Biochemist: The target is a bacterial PatA-like N-terminal domain-containing protein, with this sequence: MGEVLNLGRVQFGDVVARALKERWTGVLTIESPEHTFTEYVEFKGGSIAGFSSAERKMLLGEILTAGGHISHDDLNNAIRQQKEKGGRIGDILVEMGLITRQRLEEVLALHQMSVLAQCLSAKDSELVFEPDVTLDSKH

The starting design is a 77-residue minibinder: MNAKDYEKVLEEFLKREGVPPKIAKKVLKDFRKMVEILDMTDEELEEAFDYKDEKKMGVKDLPNFFAYMIFVKVTNQ

In silico complex, binder last:
Amino acid sequence: MGEVLNLGRVQFGDVVARALKERWTGVLTIESPEHTFTEYVEFKGGSIAGFSSAERKMLLGEILTAGGHISHDDLNNAIRQQKEKGGRIGDILVEMGLITRQRLEEVLALHQMSVLAQCLSAKDSELVFEPDVTLDSKH
Amino acid sequence: MNAKDYEKVLEEFLKREGVPPKIAKKVLKDFRKMVEILDMTDEELEEAFDYKDEKKMGVKDLPNFFAYMIFVKVTNQ
């Protein structure tokens, strides 16, 4: 079990640079000073592997439909298939031919860049790093 | 090369990779915002783009490219 690092109110950029230099593996939590949102960034070996938001638990399907990449009907069909056969909704959407693997990764990357820009813009956020956990373990 | 030149480089990369125009526009907006917030110099942008080329970063790696831009600025201070 790794030790949680309470970084306090430090510059987000300094923490990102440290994570890259020291090759962090784990989850960085960024909490806004007004407690209006919390963002999570997963690192694997100093690289960003994913993100999540506690206030907006936006499912992959919602990101794709809101962006116009698939229809609501397409999503509903994929959800029904998921309930019948299991599996990850993104994999099912790709298997159904509704979106390519490449496009799925691009859409997720776009969303992650927006999260980074938001976190960089926020001042006086409180940062905590929890080593050796993943975003799945934080669900 | 200045920030606008590097934005054009990124735009051409996105077009070459087949990124839809609406998505590419959002990526370029985020890039401009990052450059402005970080107050990156032309030299710092050159370093970041050289790294991107050296690592042969594709579209899925763009969040890590942005993280490297942050790294360049912070370590240059």

Where do they meet?

Structural biologist: On a mostly helical surface of the target. The binder's helix 2 runs along target Leu110, Met113, Ser114, Ala117 and Leu120. Its helix 4 reaches from target Glu106 and Ala109, past the strand residues Ser47 and Ile48, to Val16, Ala17 and Leu20. All structures and binding effects here are computed estimates that only experiments could confirm. Each variant is built on the best design so far, the incumbent, and compared with it.

Biochemist: What does D30W do in helix 2?

Structural biologist: It is predicted to diminish binding sharply. The binder's Asp30 hydrogen-bonds to target Ser114. Tryptophan lies against Ser114 and Ala117 but makes no such bond, and the added bulk seems a poor substitute for a small polar partner.

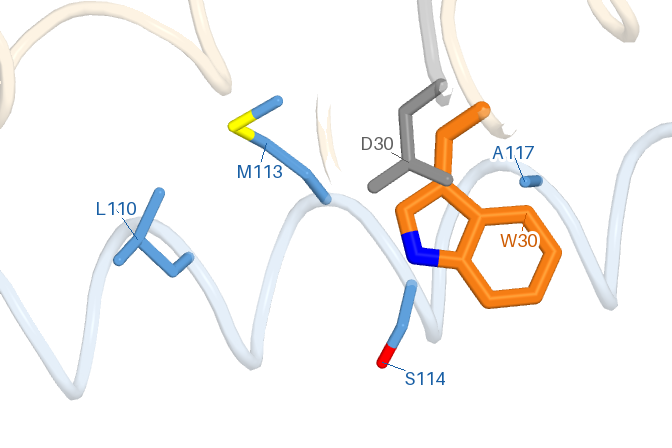
D30W beside target Ser114 and Ala117, with the old side chain gray, the new one orange and target residues blue. The close-ups each come from a single predicted structure, whose polar contacts are dashed; only those that persist from model to model count as bonds in the text.

Biochemist: And P63F, in helix 4?

Structural biologist: That ranks lower. The binder's Pro63 nestles against target Ala109 and Gln112. Phenylalanine keeps Gln112 and reaches Phe51 and Leu116, but the pose shifts, and contacts elsewhere are exchanged, including the loss of binder Asn64's touch on target Ser47. The ring may be too large for the original seating.

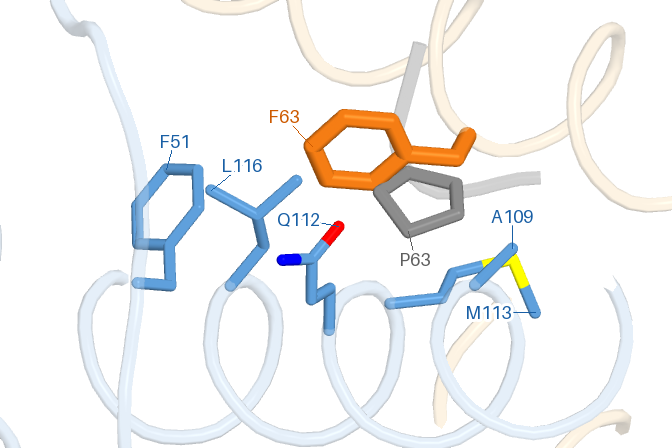
P63F near target Phe51, Ala109, Gln112 and Leu116, with the old binder laid onto the new pose.

Biochemist: What about tyrosine there, P63Y?

Structural biologist: It is expected to be a much weaker binder. The ring retains target Ala109 and Gln112 and adds Phe51, but the pose moves again, and binder Asn64 loses its hydrogen bond to the target's Ile48 backbone. Extra local contact apparently comes at a neighbor's expense.

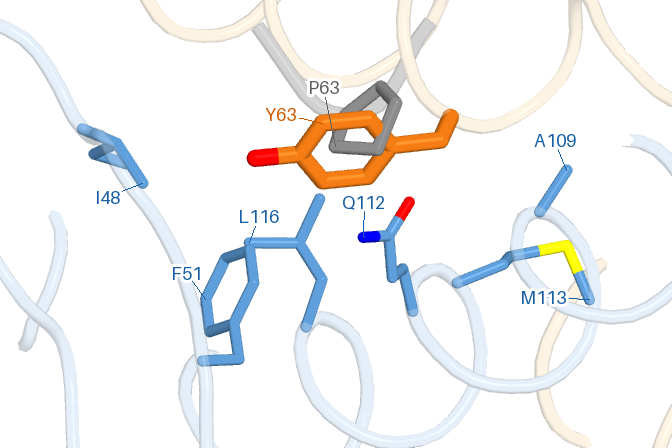
P63Y among target Ile48, Phe51, Ala109 and Gln112.

Biochemist: How does I70F fare, farther along that helix?

Structural biologist: It ranks far lower. The binder's Ile70 fits against target Gly13, Val16 and Leu120. Phenylalanine keeps these and adds Phe12, while binder Lys26 and Asn64 slip away from target Leu110 and Ser47, respectively. Shape probably matters more here than hydrophobic area.

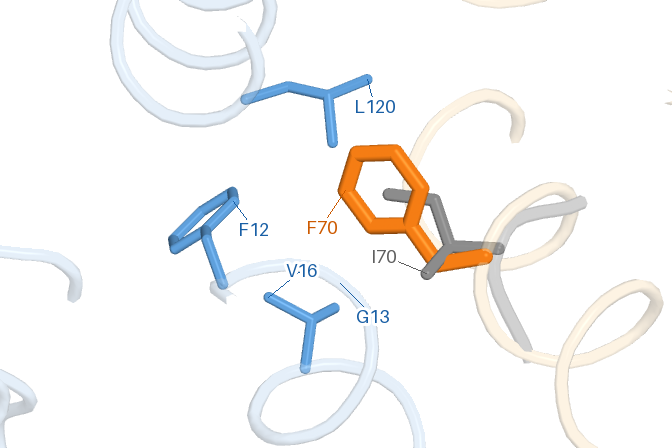
I70F with target Phe12, Gly13, Val16 and Leu120.

Biochemist: What about F71Y together with T75N?

Structural biologist: The pair is predicted to boost binding, and this variant becomes the incumbent. Binder Tyr71 covers target Ala17, Leu20 and Lys21 just as phenylalanine did, and position 75 has no consistent target contact before or after. Both mutations add polarity, but the contacts don't explain the gain, and neither can be credited alone.

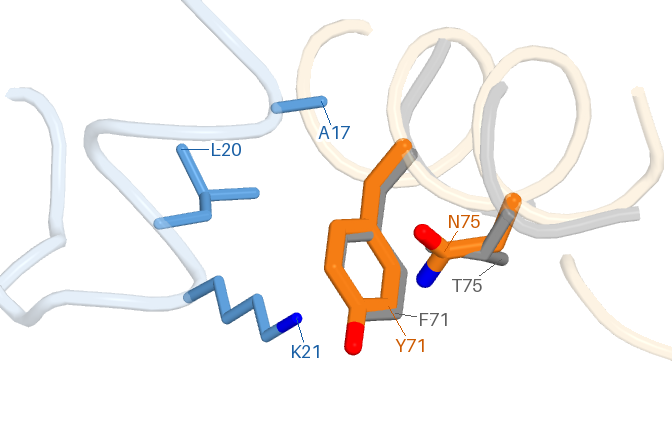
F71Y and T75N, with target Ala17, Leu20 and Lys21.

Biochemist: Back in helix 2, what does L38V do?

Structural biologist: A weaker binder is expected. The binder's Leu38 reaches target Leu120, whereas the shorter valine has no lasting contact. Binder Val27 and Pro63 also lose target Met113. New contacts from helix 1 apparently don't make up for that.

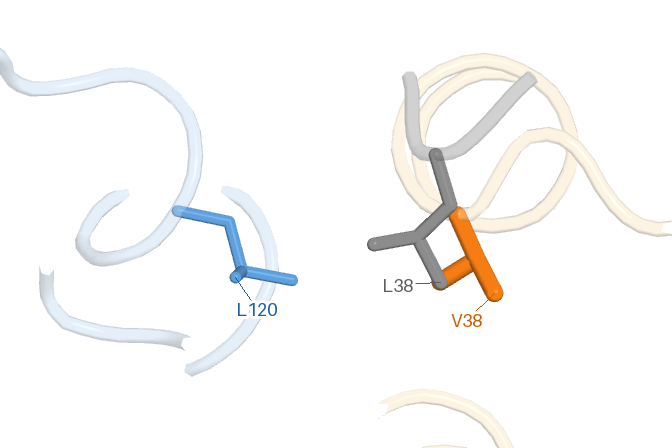
L38V near target Leu120.

Biochemist: And Y68E with I70L?

Structural biologist: That combination ranks lower. Binder Tyr68 only grazes target Leu20, and glutamate makes no stable contact. Leucine at 70 keeps target Val16 but gives up Gly13 and Leu120. The pose shifts, and binder Asn64 loses its backbone hydrogen bond to the target. Either mutation could be responsible.

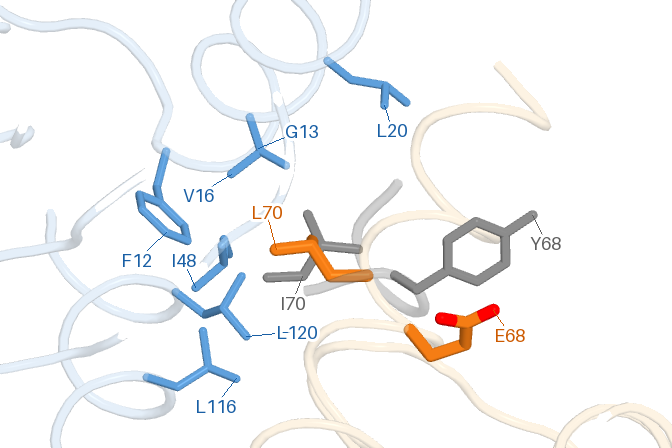
Y68E and I70L, with target Gly13, Val16, Leu20 and Leu120.

Biochemist: How does P63Y do on the current incumbent?

Structural biologist: Predicted binding again drops steeply. Here the binder's proline touches target Met113 as well as Ala109 and Gln112. Tyrosine trades Met113 for Ile48 and Phe51. Aromatic rings fare poorly on both backgrounds, which suggests this spot suits a compact residue.

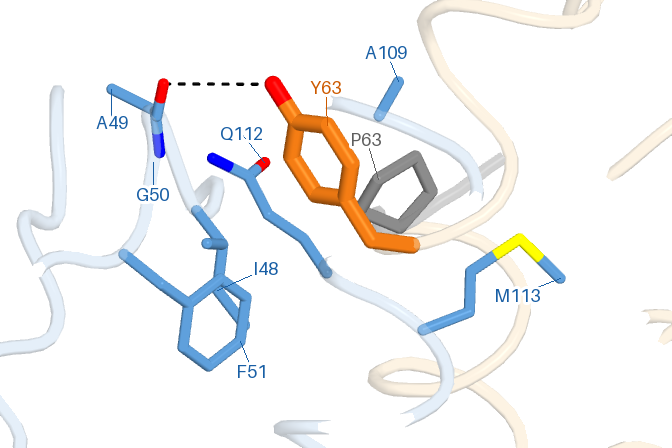
P63Y with target Ile48, Phe51, Ala109, Gln112 and Met113.

Biochemist: What happens next door, with N64V?

Structural biologist: The variant ranks far lower. The binder's Asn64 rests against target Ser47 and Ile48 and hydrogen-bonds to the Ile48 backbone. Valine's side chain cannot form that bond and loses its hold on both residues. The target's strand seems to need a polar group that can reach it.

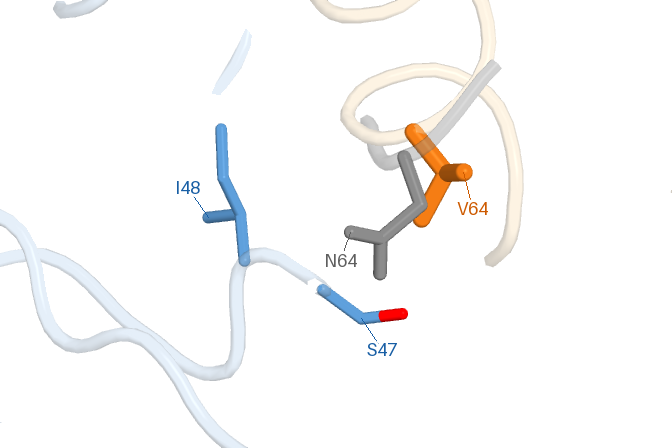
N64V beside target Ser47 and Ile48.

Biochemist: And I23Q, in helix 2?

Structural biologist: This is expected to be a stronger binder, so it takes over as the incumbent. Binder Ile23 leans on target Leu110. Glutamine preserves that contact and adds a hydrogen bond to target His69. A flexible side chain with a polar tip may suit this edge of the site.

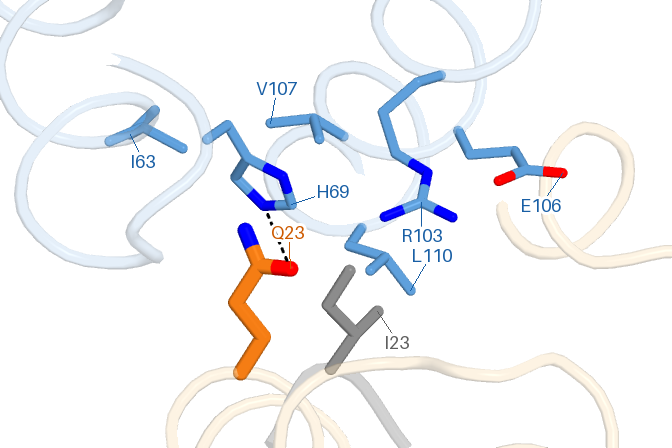
I23Q near target His69 and Leu110.

Biochemist: What does the charge reversal K33E do?

Structural biologist: Predicted binding is essentially unchanged, and the incumbent stays. Binder Lys33 merely brushes target Ala117 and Ser121, and glutamate brushes only Ala117. With so little contact, the charge seems to matter little.

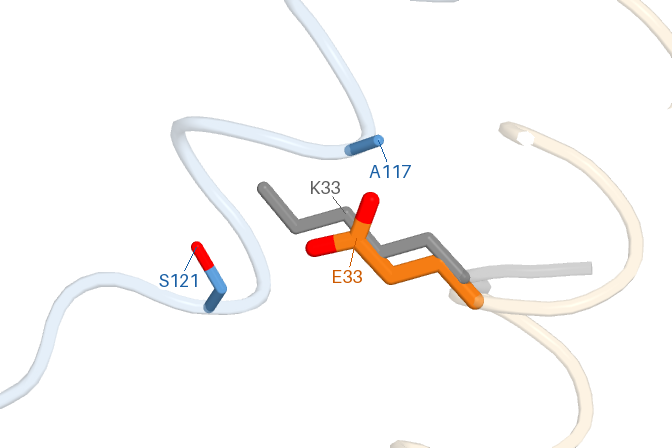
K33E near target Ala117 and Ser121.

Biochemist: What about L62S, in helix 4?

Structural biologist: It ranks far lower. The binder's Leu62 sits against target Met113, and with serine the complex has no reliably predicted arrangement. Removing that hydrophobic support may undermine the interface or the binder's own packing, but there are no trustworthy new contacts to inspect.

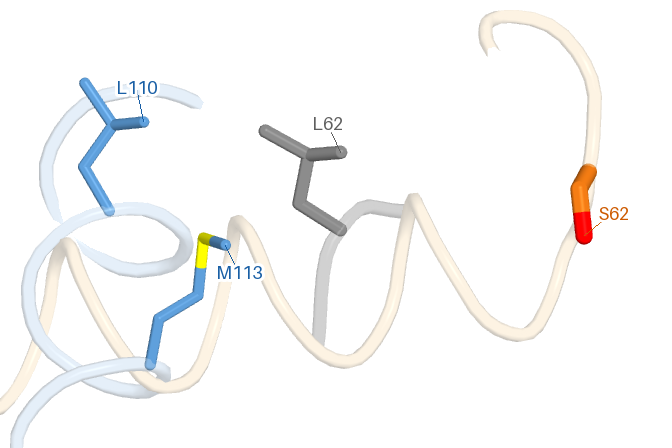
L62S near target Leu110 and Met113, with the variant laid onto the earlier design's pose.

Biochemist: And V59E combined with N64S?

Structural biologist: Together they are predicted to diminish binding greatly. Binder Val59 touches target Glu106 and Leu110. Glutamate keeps both but brings negative charge close to Glu106. Serine at 64, shorter than asparagine, only skims target Ser47 and Ile48, without the backbone hydrogen bond. Repulsion and the missing bond are both plausible causes.

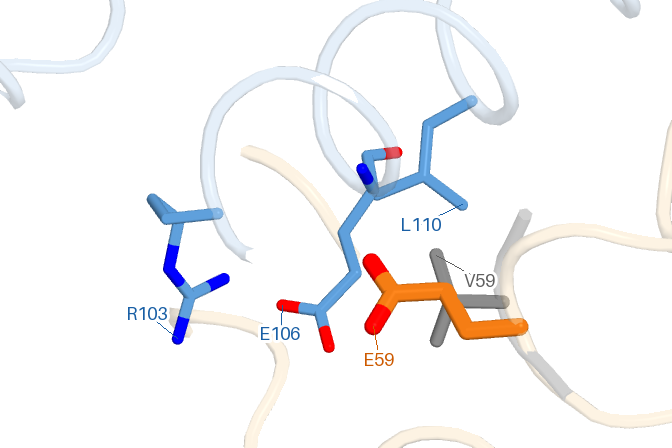
V59E beside target Glu106 and Leu110.

Biochemist: How does Q23R compare?

Structural biologist: It ranks about level with the incumbent, which keeps Gln23. Arginine maintains the contact with target Leu110 but lacks the hydrogen bond to His69. That bond therefore looks dispensable, and the advantage over isoleucine may come more generally from a long, polar side chain.

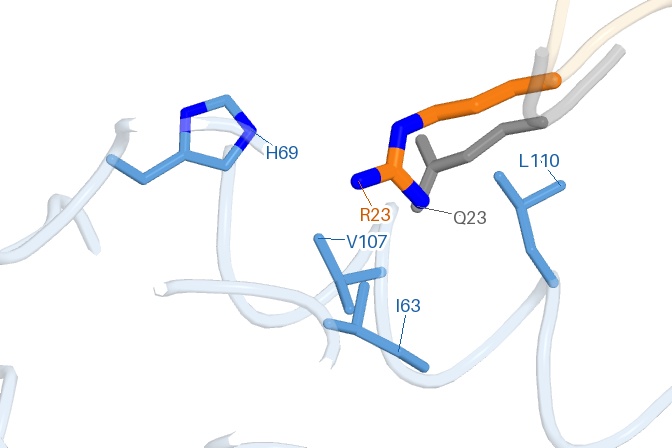
Q23R near target His69 and Leu110.

Biochemist: What about D30H with I70L?

Structural biologist: A much weaker binder is expected. Binder His30 touches target Met113 and Ser114 but lacks aspartate's hydrogen bond to Ser114, as tryptophan did. Leucine at 70 this time retains target Gly13, Val16 and Leu120, though binder Tyr71 loses target Ala17. The lost bond is a reasonable suspect, but neither mutation is isolated.

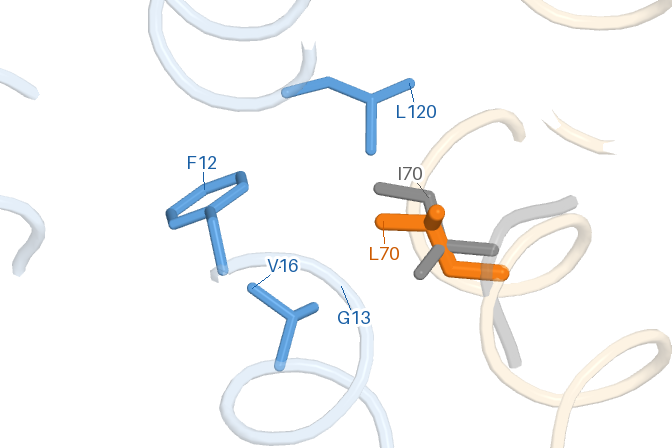
I70L with target Gly13, Val16 and Leu120.

Biochemist: And L62Q with A67R?

Structural biologist: That variant ranks far lower. In the incumbent, binder Leu62 meets target Met113 and binder Ala67 meets target Leu20. After the mutations, the binder cannot be placed with confidence. Both put polar groups into hydrophobic contacts, and arginine adds considerable bulk, so either might be disruptive.

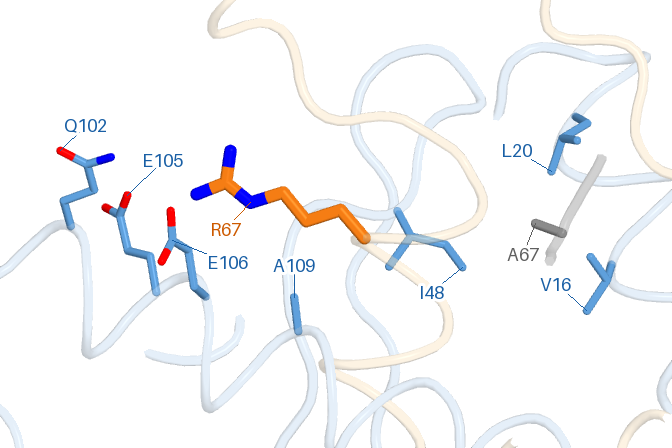
A67R near target Val16, Leu20 and Ile48, with the variant laid onto the earlier design's pose.

Biochemist: What does V27R do in helix 2?

Structural biologist: It is predicted to boost binding and becomes the new incumbent. Binder Val27 touches target Leu110 and Met113. Arginine keeps both and adds hydrogen bonds to the Leu110 backbone and to Ser114, although binder Gln23 loses contact with Leu110. Arginine's hydrocarbon stem probably does valine's job while its tip reaches polar partners.

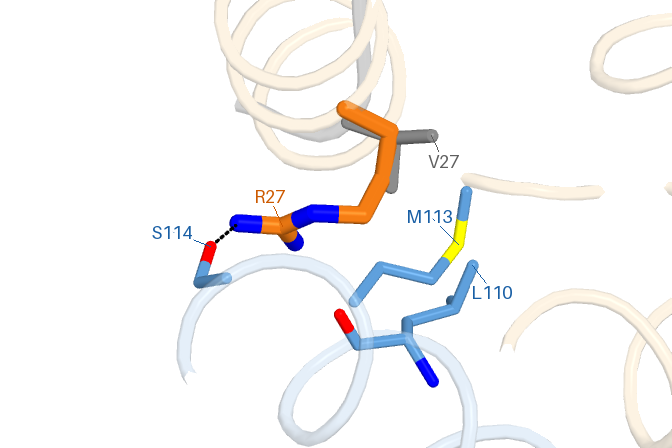
V27R with target Leu110, Met113 and Ser114.

Biochemist: How about L62F?

Structural biologist: It is expected to be a far weaker binder. Phenylalanine still touches target Met113, as leucine does, but neighboring binder Pro63 loses Met113 and picks up target Phe51. Taken with the serine result, this suggests that position 62 needs leucine's size and shape as well as its hydrophobicity.

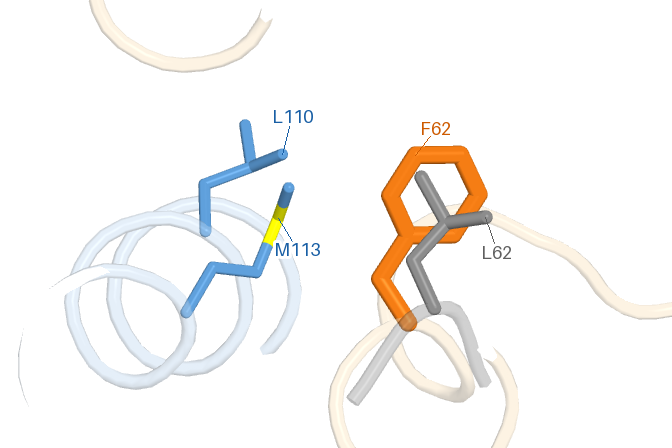
L62F beside target Leu110 and Met113.

Biochemist: And A67W?

Structural biologist: It ranks far lower. The binder's small Ala67 sits directly against target Leu20, and tryptophan leaves no dependable model of the complex. As in the variant containing Arg67, lack of room is a likely explanation, though no reliable new contacts show it.

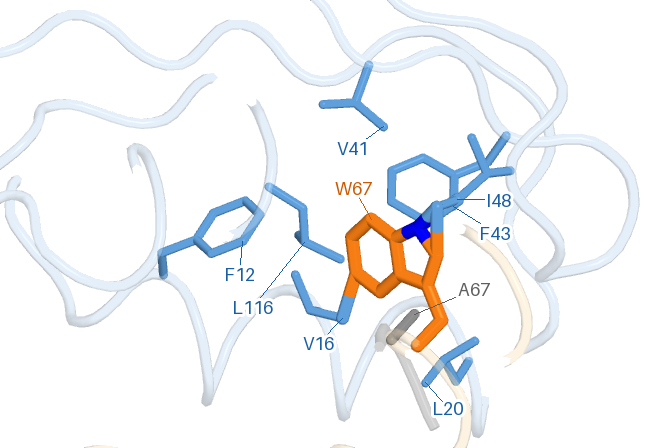
A67W among target Val16, Leu20, Ile48 and Leu116.

Biochemist: Which design comes out best overall?

Structural biologist: The one carrying I23Q, V27R, F71Y and T75N. It ranks far higher than the start, and its interface is confidently predicted. Its sequence is: MNAKDYEKVLEEFLKREGVPPKQAKKRLKDFRKMVEILDMTDEELEEAFDYKDEKKMGVKDLPNFFAYMIYVKVNNQ

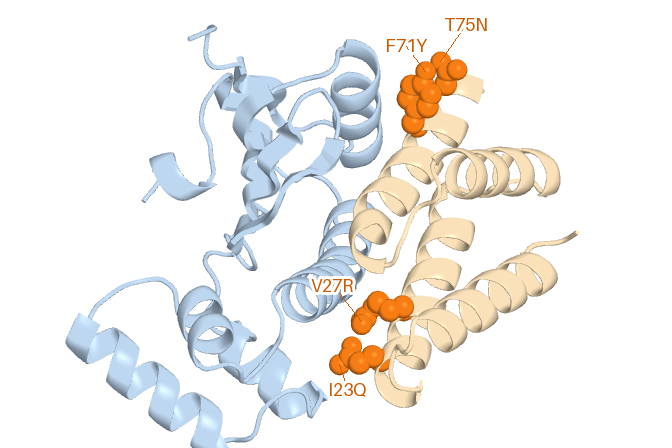
The whole final complex, with the target pale blue, the binder pale orange and side chains that differ from the start as orange spheres.

Biochemist: So what does this target want from a binder?

Structural biologist: The predictions favor closely fitted hydrophobic contacts supported by well-placed hydrogen bonds. In the binder's helix 4, that means leucine at 62 against target Met113, compact proline at 63 by Ala109 and Gln112, and small alanine at 67 against Leu20. Isoleucine at 70 suits target Gly13, Val16 and Leu120, and an aromatic ring at 71 covers Ala17, Leu20 and Lys21. Tyrosine there is favored in combination with binder Asn75. Asparagine at 64 supplies the hydrogen bond to the target's Ile48 backbone.

In helix 2, they favor arginine at 27 and aspartate at 30, both bonding to target Ser114, and leucine's reach from 38 to target Leu120. Position 23 does better with glutamine or arginine than isoleucine, while 33 tolerates either charge.

They argue against large rings at binder positions 30, 62, 63, 67 and 70, shortening Leu38 or Leu62, and giving up Asn64's hydrogen bond. Negative charge at 59, beside target Glu106, is also suspect, though it appears only alongside another mutation.